# Shaping a minibinder against a Campylobacterales protein

A phenylalanine on a helix, with lysines nearby, marks this site on an N-terminal domain-containing protein from Campylobacterales. All structures and binding effects here are computed, and none is measured.

Target sequence, possibly a single domain: MARKKDVNAEIKEVANEQVKDNSYKAWDERSNEEKKASINEYSKAIIAKAIKEKATFWGKDMSKKDIDNSMPYNASKGIAYTGQTSALLRAVSELNGYEKPSFLTMKQANFLGGTLKKQLDENGKPVLTKSGKEAYEQGVKIALLKTESYVPKLDENGQTMTRAIKDQNGNQKIGKDGKPMFEIVTEKIYHKTPILETVTLYHTSQFDNLKMDKLKERDLESLEKLRDSIKKSNYDTRPNINNLGLGEKVTRDINNFLNAELKGLDYFKIQDREVTKTQTNEKEQNKSQGRGM

Starting 89-residue binder: DDDRFRVVQAAESSGDNDIGVVLLYRNGEAYVALYDSDDDEDIELSNVKKASPEAVEKISALLEKFEAGNYDDDDLYDLLDLLEEIFSS

This is the structural model for those sequences.
């Protein structure tokens, strides 16, 4: 089983080590920059762990099409994750053995009927908290940068506006409980300075009873629009992995892969060239084995 | 208009978990609903279940803890357990 061990609990342990300096503030009391810094450090630690345990998503040539179809994504919206979030979720997927990197927020999964699984010990029994409650499986924190948000509209009495959801014929839709369906009416606001939203993601396999037929695949058209937006912003969203002790060749190859992913390019793993006859043949043979270690 | 009476309350975790719960009052009865989006144009409410006033009070108290940042894993697990109880039939 891909998740028999508490891989995400190990991830939480690594995260706690990286955010030790932030123990003076509760997470909710931290600024967006403090949260981003914590997530950056935790992400780097998880990526390094995955590489040391033989993650290899950069290990071969990949066309743009193959990269796109391998990208971690939100299974409710069909939105692919890029940059640091993609690198983190690729690492999490390899550490857990997830073959399809499909992720949901708790809200999305619960809406789709999903019940988060309980943590099990090596004997198949529920793991207990200090208070004796059955512990749930853990997710992974990510950071989302937002330039716009939707907020509930208020009516003339200051209460949240709702409206009936109607079908194409103007009839009110009926939910599973036999009652009319409603929605919260929102208005869009634009952030002059982008805000950071932190969310926890779970892999779709962490839920029981999830309505699998309602899950979406990656929307590759929306991915291209996102890449164009990132390109225009000139904002590099990739993690800084240069000081993780991975060796020059591995670090170079990962950076090249993440650059190709972010920009929508083919990835070609660098091949060492054969050097001149006598003195350079040894050098080329060493390089032609091609993997950073 | 009792048919559209609403109390909206969402749990925004400190990044550990992000549970969306809406509390509704309609015709003198209380309901719990789920929503599927954190930040969409219009937020669909579905999976509406009748809940005792006691369950609604417990959910409301937990959500206040989450907003205040004064919670631990036990509080989150209490909310998950309570939602599972309400929505399993």

Each mutant is compared with the working design, the best so far. Replaced residues belong to the binder, and the partners they touch belong to the target.

## D36F and D78E

Q: Loop residue Asp36 rests on Phe111, and helical Asp78 forms a salt bridge with Lys133. Are D36F and D78E predicted to be favourable?

A: They look neutral, so neither is kept. Phe36 packs against Gln108 and Phe111, while Glu78 only grazes Lys133. Added packing may offset the lost charge pair.

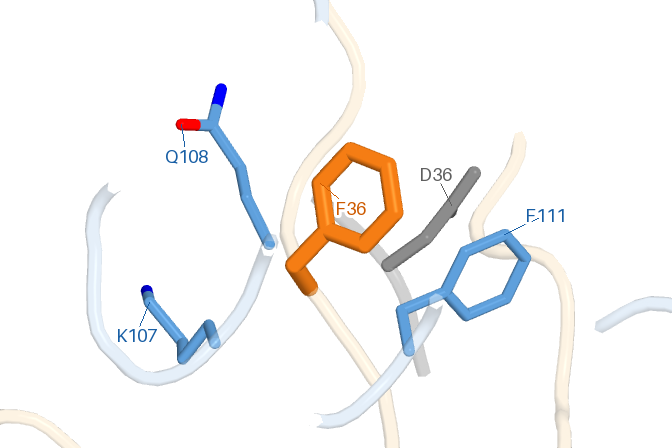
D36F beside target Lys107, Gln108 and Phe111, with the old side chain gray, the new one orange and target residues blue. Dashes in these pictures mark polar contacts in a single prediction; the text follows the consensus of the predictions, so the two can differ.

## E12Q

Q: Loop residue Glu12 pairs with Lys107. What happens to predicted affinity with E12Q?

A: It holds steady, and Glu12 stays. Uncharged Gln12 finds no lasting partner, suggesting that this salt bridge contributes little.

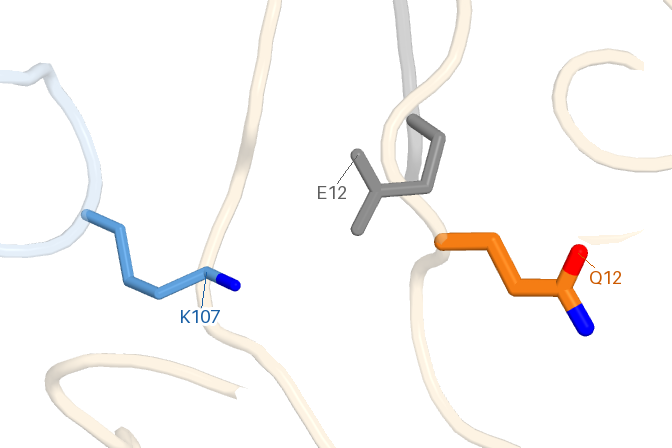
E12Q with target Lys107.

## Y35L, E44Y and E84N

Q: In the loop, Tyr35 lies against Lys107, and Glu44 against Phe111 and Ile165. Helical Glu84 touches Thr115. Do Y35L, E44Y and E84N weaken or strengthen modelled binding?

A: They strengthen it greatly, and all three enter the working design. The binder shifts, and Leu35 adds a backbone hydrogen bond to Asn110. Tyr44 retains both partners, while Asn84 hydrogen-bonds to Tyr136. A ring probably suits the nonpolar Phe111 and Ile165 better than a carboxylate, though the credit cannot be divided.

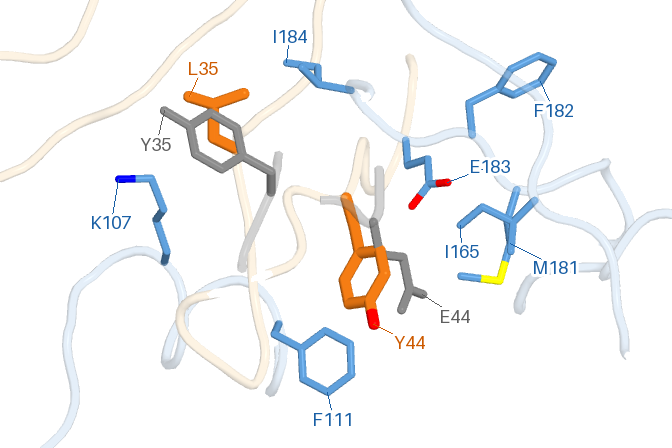
E44Y and Y35L with target residues including Lys107, Phe111, Ile165 and Ile184.

## D18N and L45E

Q: Strand residue Asp18 hydrogen-bonds to Thr200. Loop residue Leu45 pairs backbones with Phe182 and packs along Phe182 to Ile184. How does the D18N, L45E mutant compare in predicted affinity?

A: It falls far short of the working design. In a shifted pose, Asn18 meets Lys107, and Glu45 leaves Phe182 for Lys176 and the like-charged Asp177. Lost nonpolar packing is a plausible cause, but D18N may contribute.

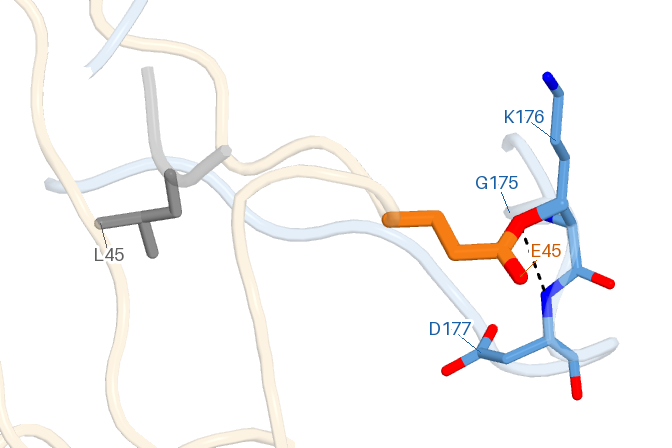
L45E near target Gly175, Lys176 and Asp177, with the old binder overlaid on the new pose.

## D40P

Q: Loop residue Asp40 forms a salt bridge with Lys77. Would D40P improve predicted binding?

A: Probably not; it looks far worse. Pro40 leans on Tyr150, and binder residues 35, 37 and 38 lose backbone hydrogen bonds to the target. Proline removes the charge and restricts the backbone, which likely distorts this loop.

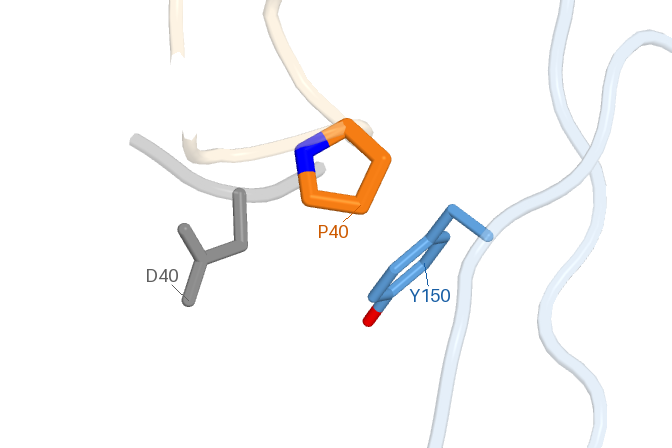
D40P beside target Tyr150, with the old binder overlaid on the new pose.

## A11E

Q: Strand residue Ala11 has no stable target contact. Is A11E expected to be favourable?

A: No, it is strongly unfavourable. Glu11 brushes Trp27 and Asp28, the binder moves, and its Phe5 loses contact with target Phe182. Extra bulk or repulsion from Asp28 may be responsible.

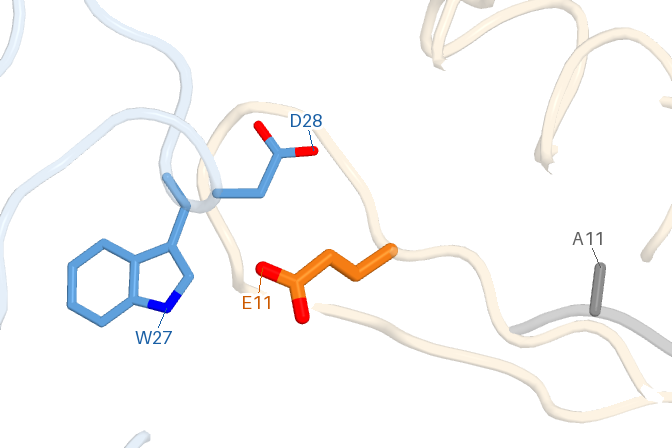
A11E near target Trp27 and Asp28, with the old binder overlaid on the new pose.

## G15N, L35V and L45E

Q: Loop residue Gly15 skims Lys141 and Thr200, Leu35 engages Lys107 and Asn110, and Leu45 pairs with Phe182. What happens to computed affinity with G15N, L35V and L45E?

A: It falls, and the mutant is dropped. The pose changes, leaving Asn15 without a steady partner and Val35 and Glu45 with only glancing contacts. Any of the three could contribute.

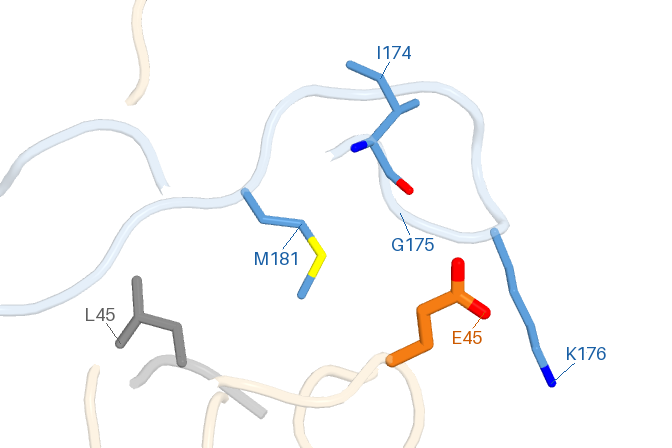
L45E near target Ile174, Gly175, Lys176 and Met181, with the old binder overlaid on the new pose.

## S14A, D40P and N84E

Q: Loop residue Ser14 hydrogen-bonds to Asp28, Asp40 pairs with Lys77, and Asn84 bonds to Tyr136. Do S14A, D40P and N84E weaken or strengthen predicted binding?

A: They weaken it sharply. Ala14 cannot supply serine's hydroxyl bond and Pro40 loses the salt bridge, although Glu84 still reaches Tyr136. Given its showing alone, D40P could account for the decline.

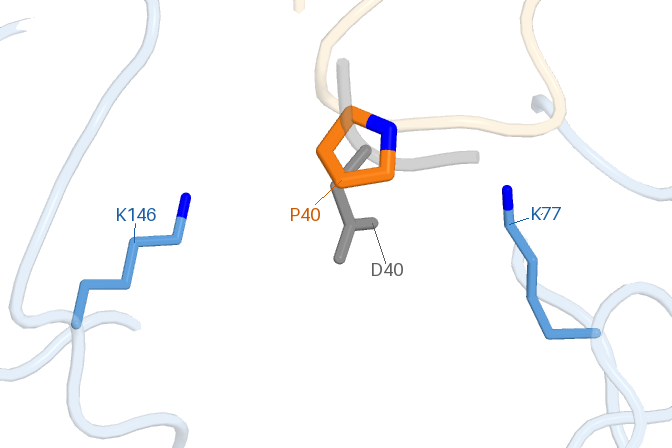
D40P with target Lys77 and Lys146.

## S13K

Q: Loop residue Ser13 has no regular partner. How does the S13K mutant compare in modelled affinity?

A: It outperforms the working design and takes its place. Lys13 makes only faint contact with Asp28. Attraction between opposite charges is plausible, but so light a touch does not fully explain the gain.

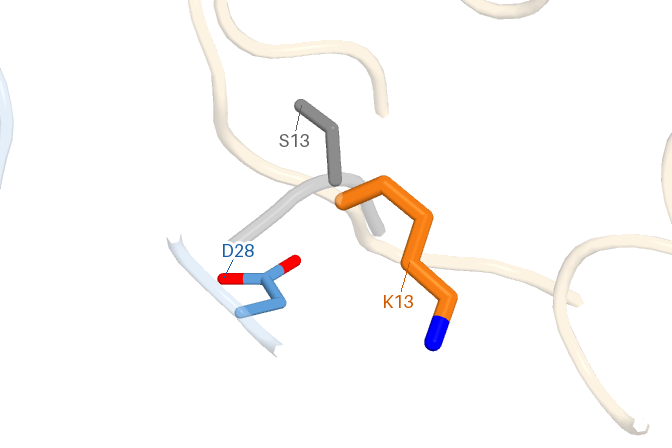
S13K with target Asp28.

## D16G and E41T

Q: Loop residue Asp16 forms a salt bridge with Lys12 and touches Gln138. Glu41, in another loop, rests on Tyr150 and bonds through its backbone to Thr186. Would D16G and E41T improve predicted binding?

A: Probably, yes, and both are carried forward. The backbone of Gly16 bonds to Lys141, and Thr41 stays against Tyr150. Binder Glu12 and Ser14 now engage target Lys12. Glycine's flexibility may allow this rearrangement, though neither replacement is tested alone.

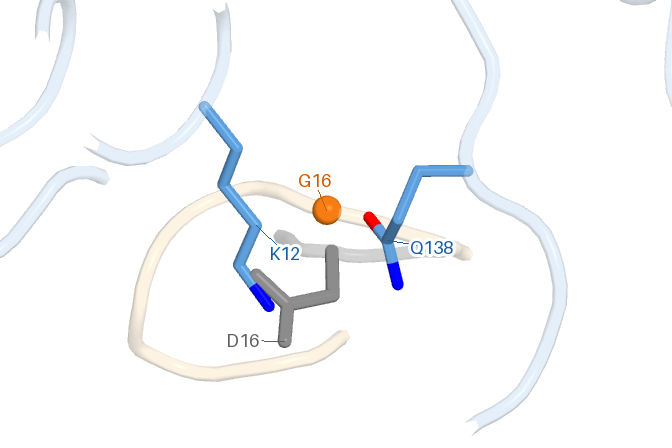
D16G with target Lys12 and Gln138.

## A55T and L83Y

Q: Ala55 and Leu83, on separate helices, make no sustained target contact. Are A55T and L83Y predicted to be favourable?

A: No, they are very unfavourable. Thr55 remains unengaged, while Tyr83 hydrogen-bonds to Asn110. The binder shifts, and its Glu12 and Ser14 release target Lys12. The new contact may come at the expense of the wider fit.

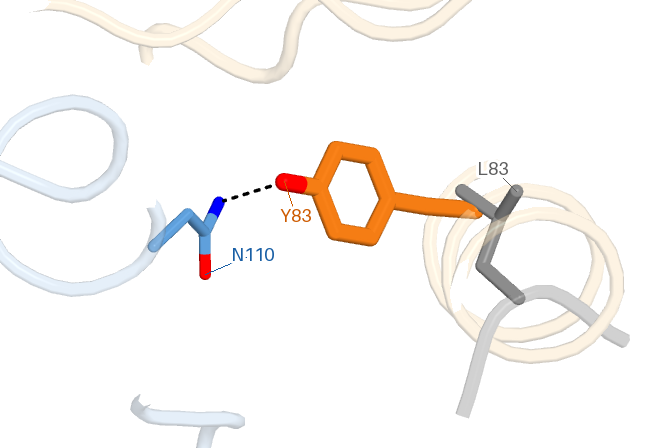
L83Y with target Asn110.

## A10F, I19V and L45E

Q: On the strands, Ala10 has no steady partner and Ile19 packs against Met106. Leu45 still lies along Phe182. What happens to expected affinity with A10F, I19V and L45E?

A: It drops steeply. The pose moves, and none of the new residues holds a contact. All three mutants with Glu45 lose the Phe182 pairing and fare worse, which implicates L45E without isolating it.

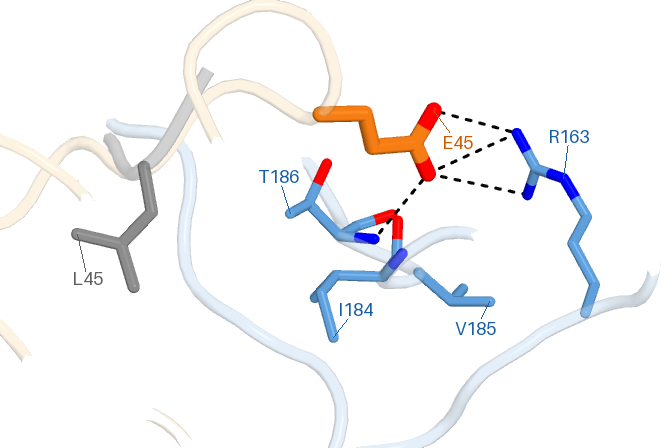
L45E with target Arg163, Ile184, Val185 and Thr186, the old binder overlaid on the new pose.

## Y77F and N84A

Q: Helical Tyr77 nestles against Thr129, Lys133, Ala135 and Tyr136, while Asn84 now bonds to the Leu116 backbone. Do Y77F and N84A weaken or strengthen computed binding?

A: They weaken it substantially. Phe77 keeps its partners except Lys133, and Ala84 scarcely reaches Tyr136. Both replacements remove polar groups, suggesting that this helix needs at least one of them.

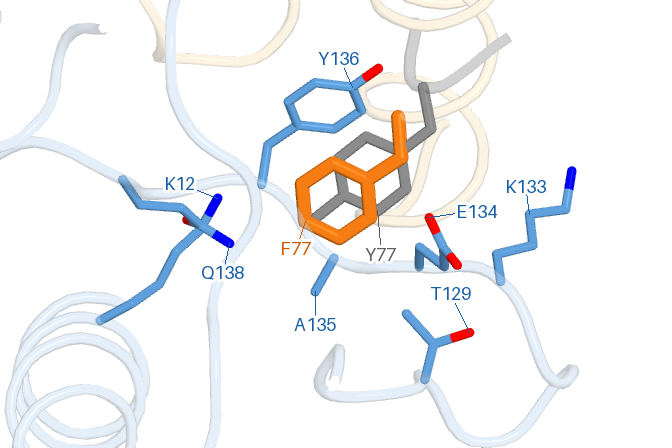
Y77F with target residues including Thr129, Lys133, Ala135 and Tyr136.

## L35V

Q: Leu35 now packs against both Lys107 and Ile184, and its backbone bonds to Asn110. How does the L35V mutant compare in predicted affinity?

A: It falls far below the working design. Val35 retains Lys107 and Asn110 but misses Ile184, and binder Asp73 loses its salt bridge to target Lys12. Valine is probably too short to span both packing partners.

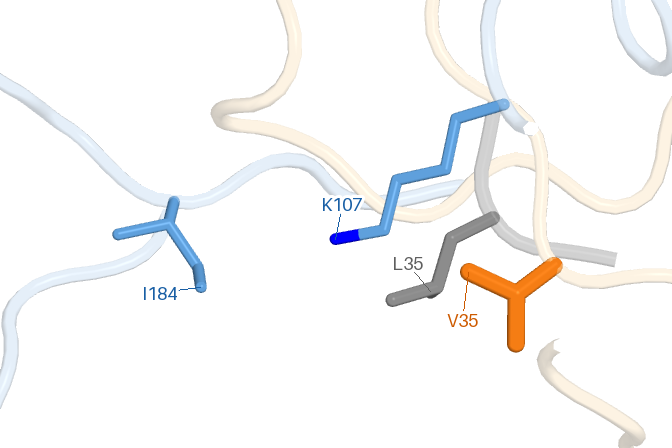
L35V with target Lys107 and Ile184.

## The final design

The best design carries S13K, D16G, Y35L, E41T, E44Y and E84N. It is predicted to bind far better than the start, with a confidently modelled interface.

Final sequence: DDDRFRVVQAAEKSGGNDIGVVLLYRNGEAYVALLDSDDDTDIYLSNVKKASPEAVEKISALLEKFEAGNYDDDDLYDLLDLLNEIFSS

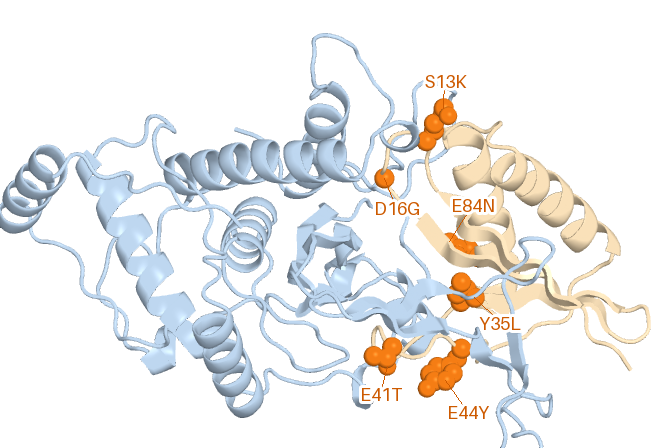
The final complex, with the target pale blue, the binder pale orange and changed side chains as orange spheres.

## What this target wants

The predictions favour an extended binder loop with nonpolar anchors. Leu35 spans target Lys107 and Ile184, Tyr44 covers Phe111 and Ile165, and Ile43 and Leu45 pair backbones with Ile184 and Phe182. Leucine at 35 and aspartate at 40, finally paired with target Lys146, have direct support from single replacements.

In the earlier loop, the models favour lysine at 13, which ends up in a salt bridge with target Asp28. Glycine at 16, beside target Lys141, is supported only together with Thr41. On the binder's second helix, they favour keeping Tyr77 against target Tyr136 and a hydrogen-bonding residue at 84.

The predictions argue against glutamate at 11, valine at 35 and proline at 40. Glutamate at 45 and tyrosine at 83 also look risky, though each appears only alongside other replacements.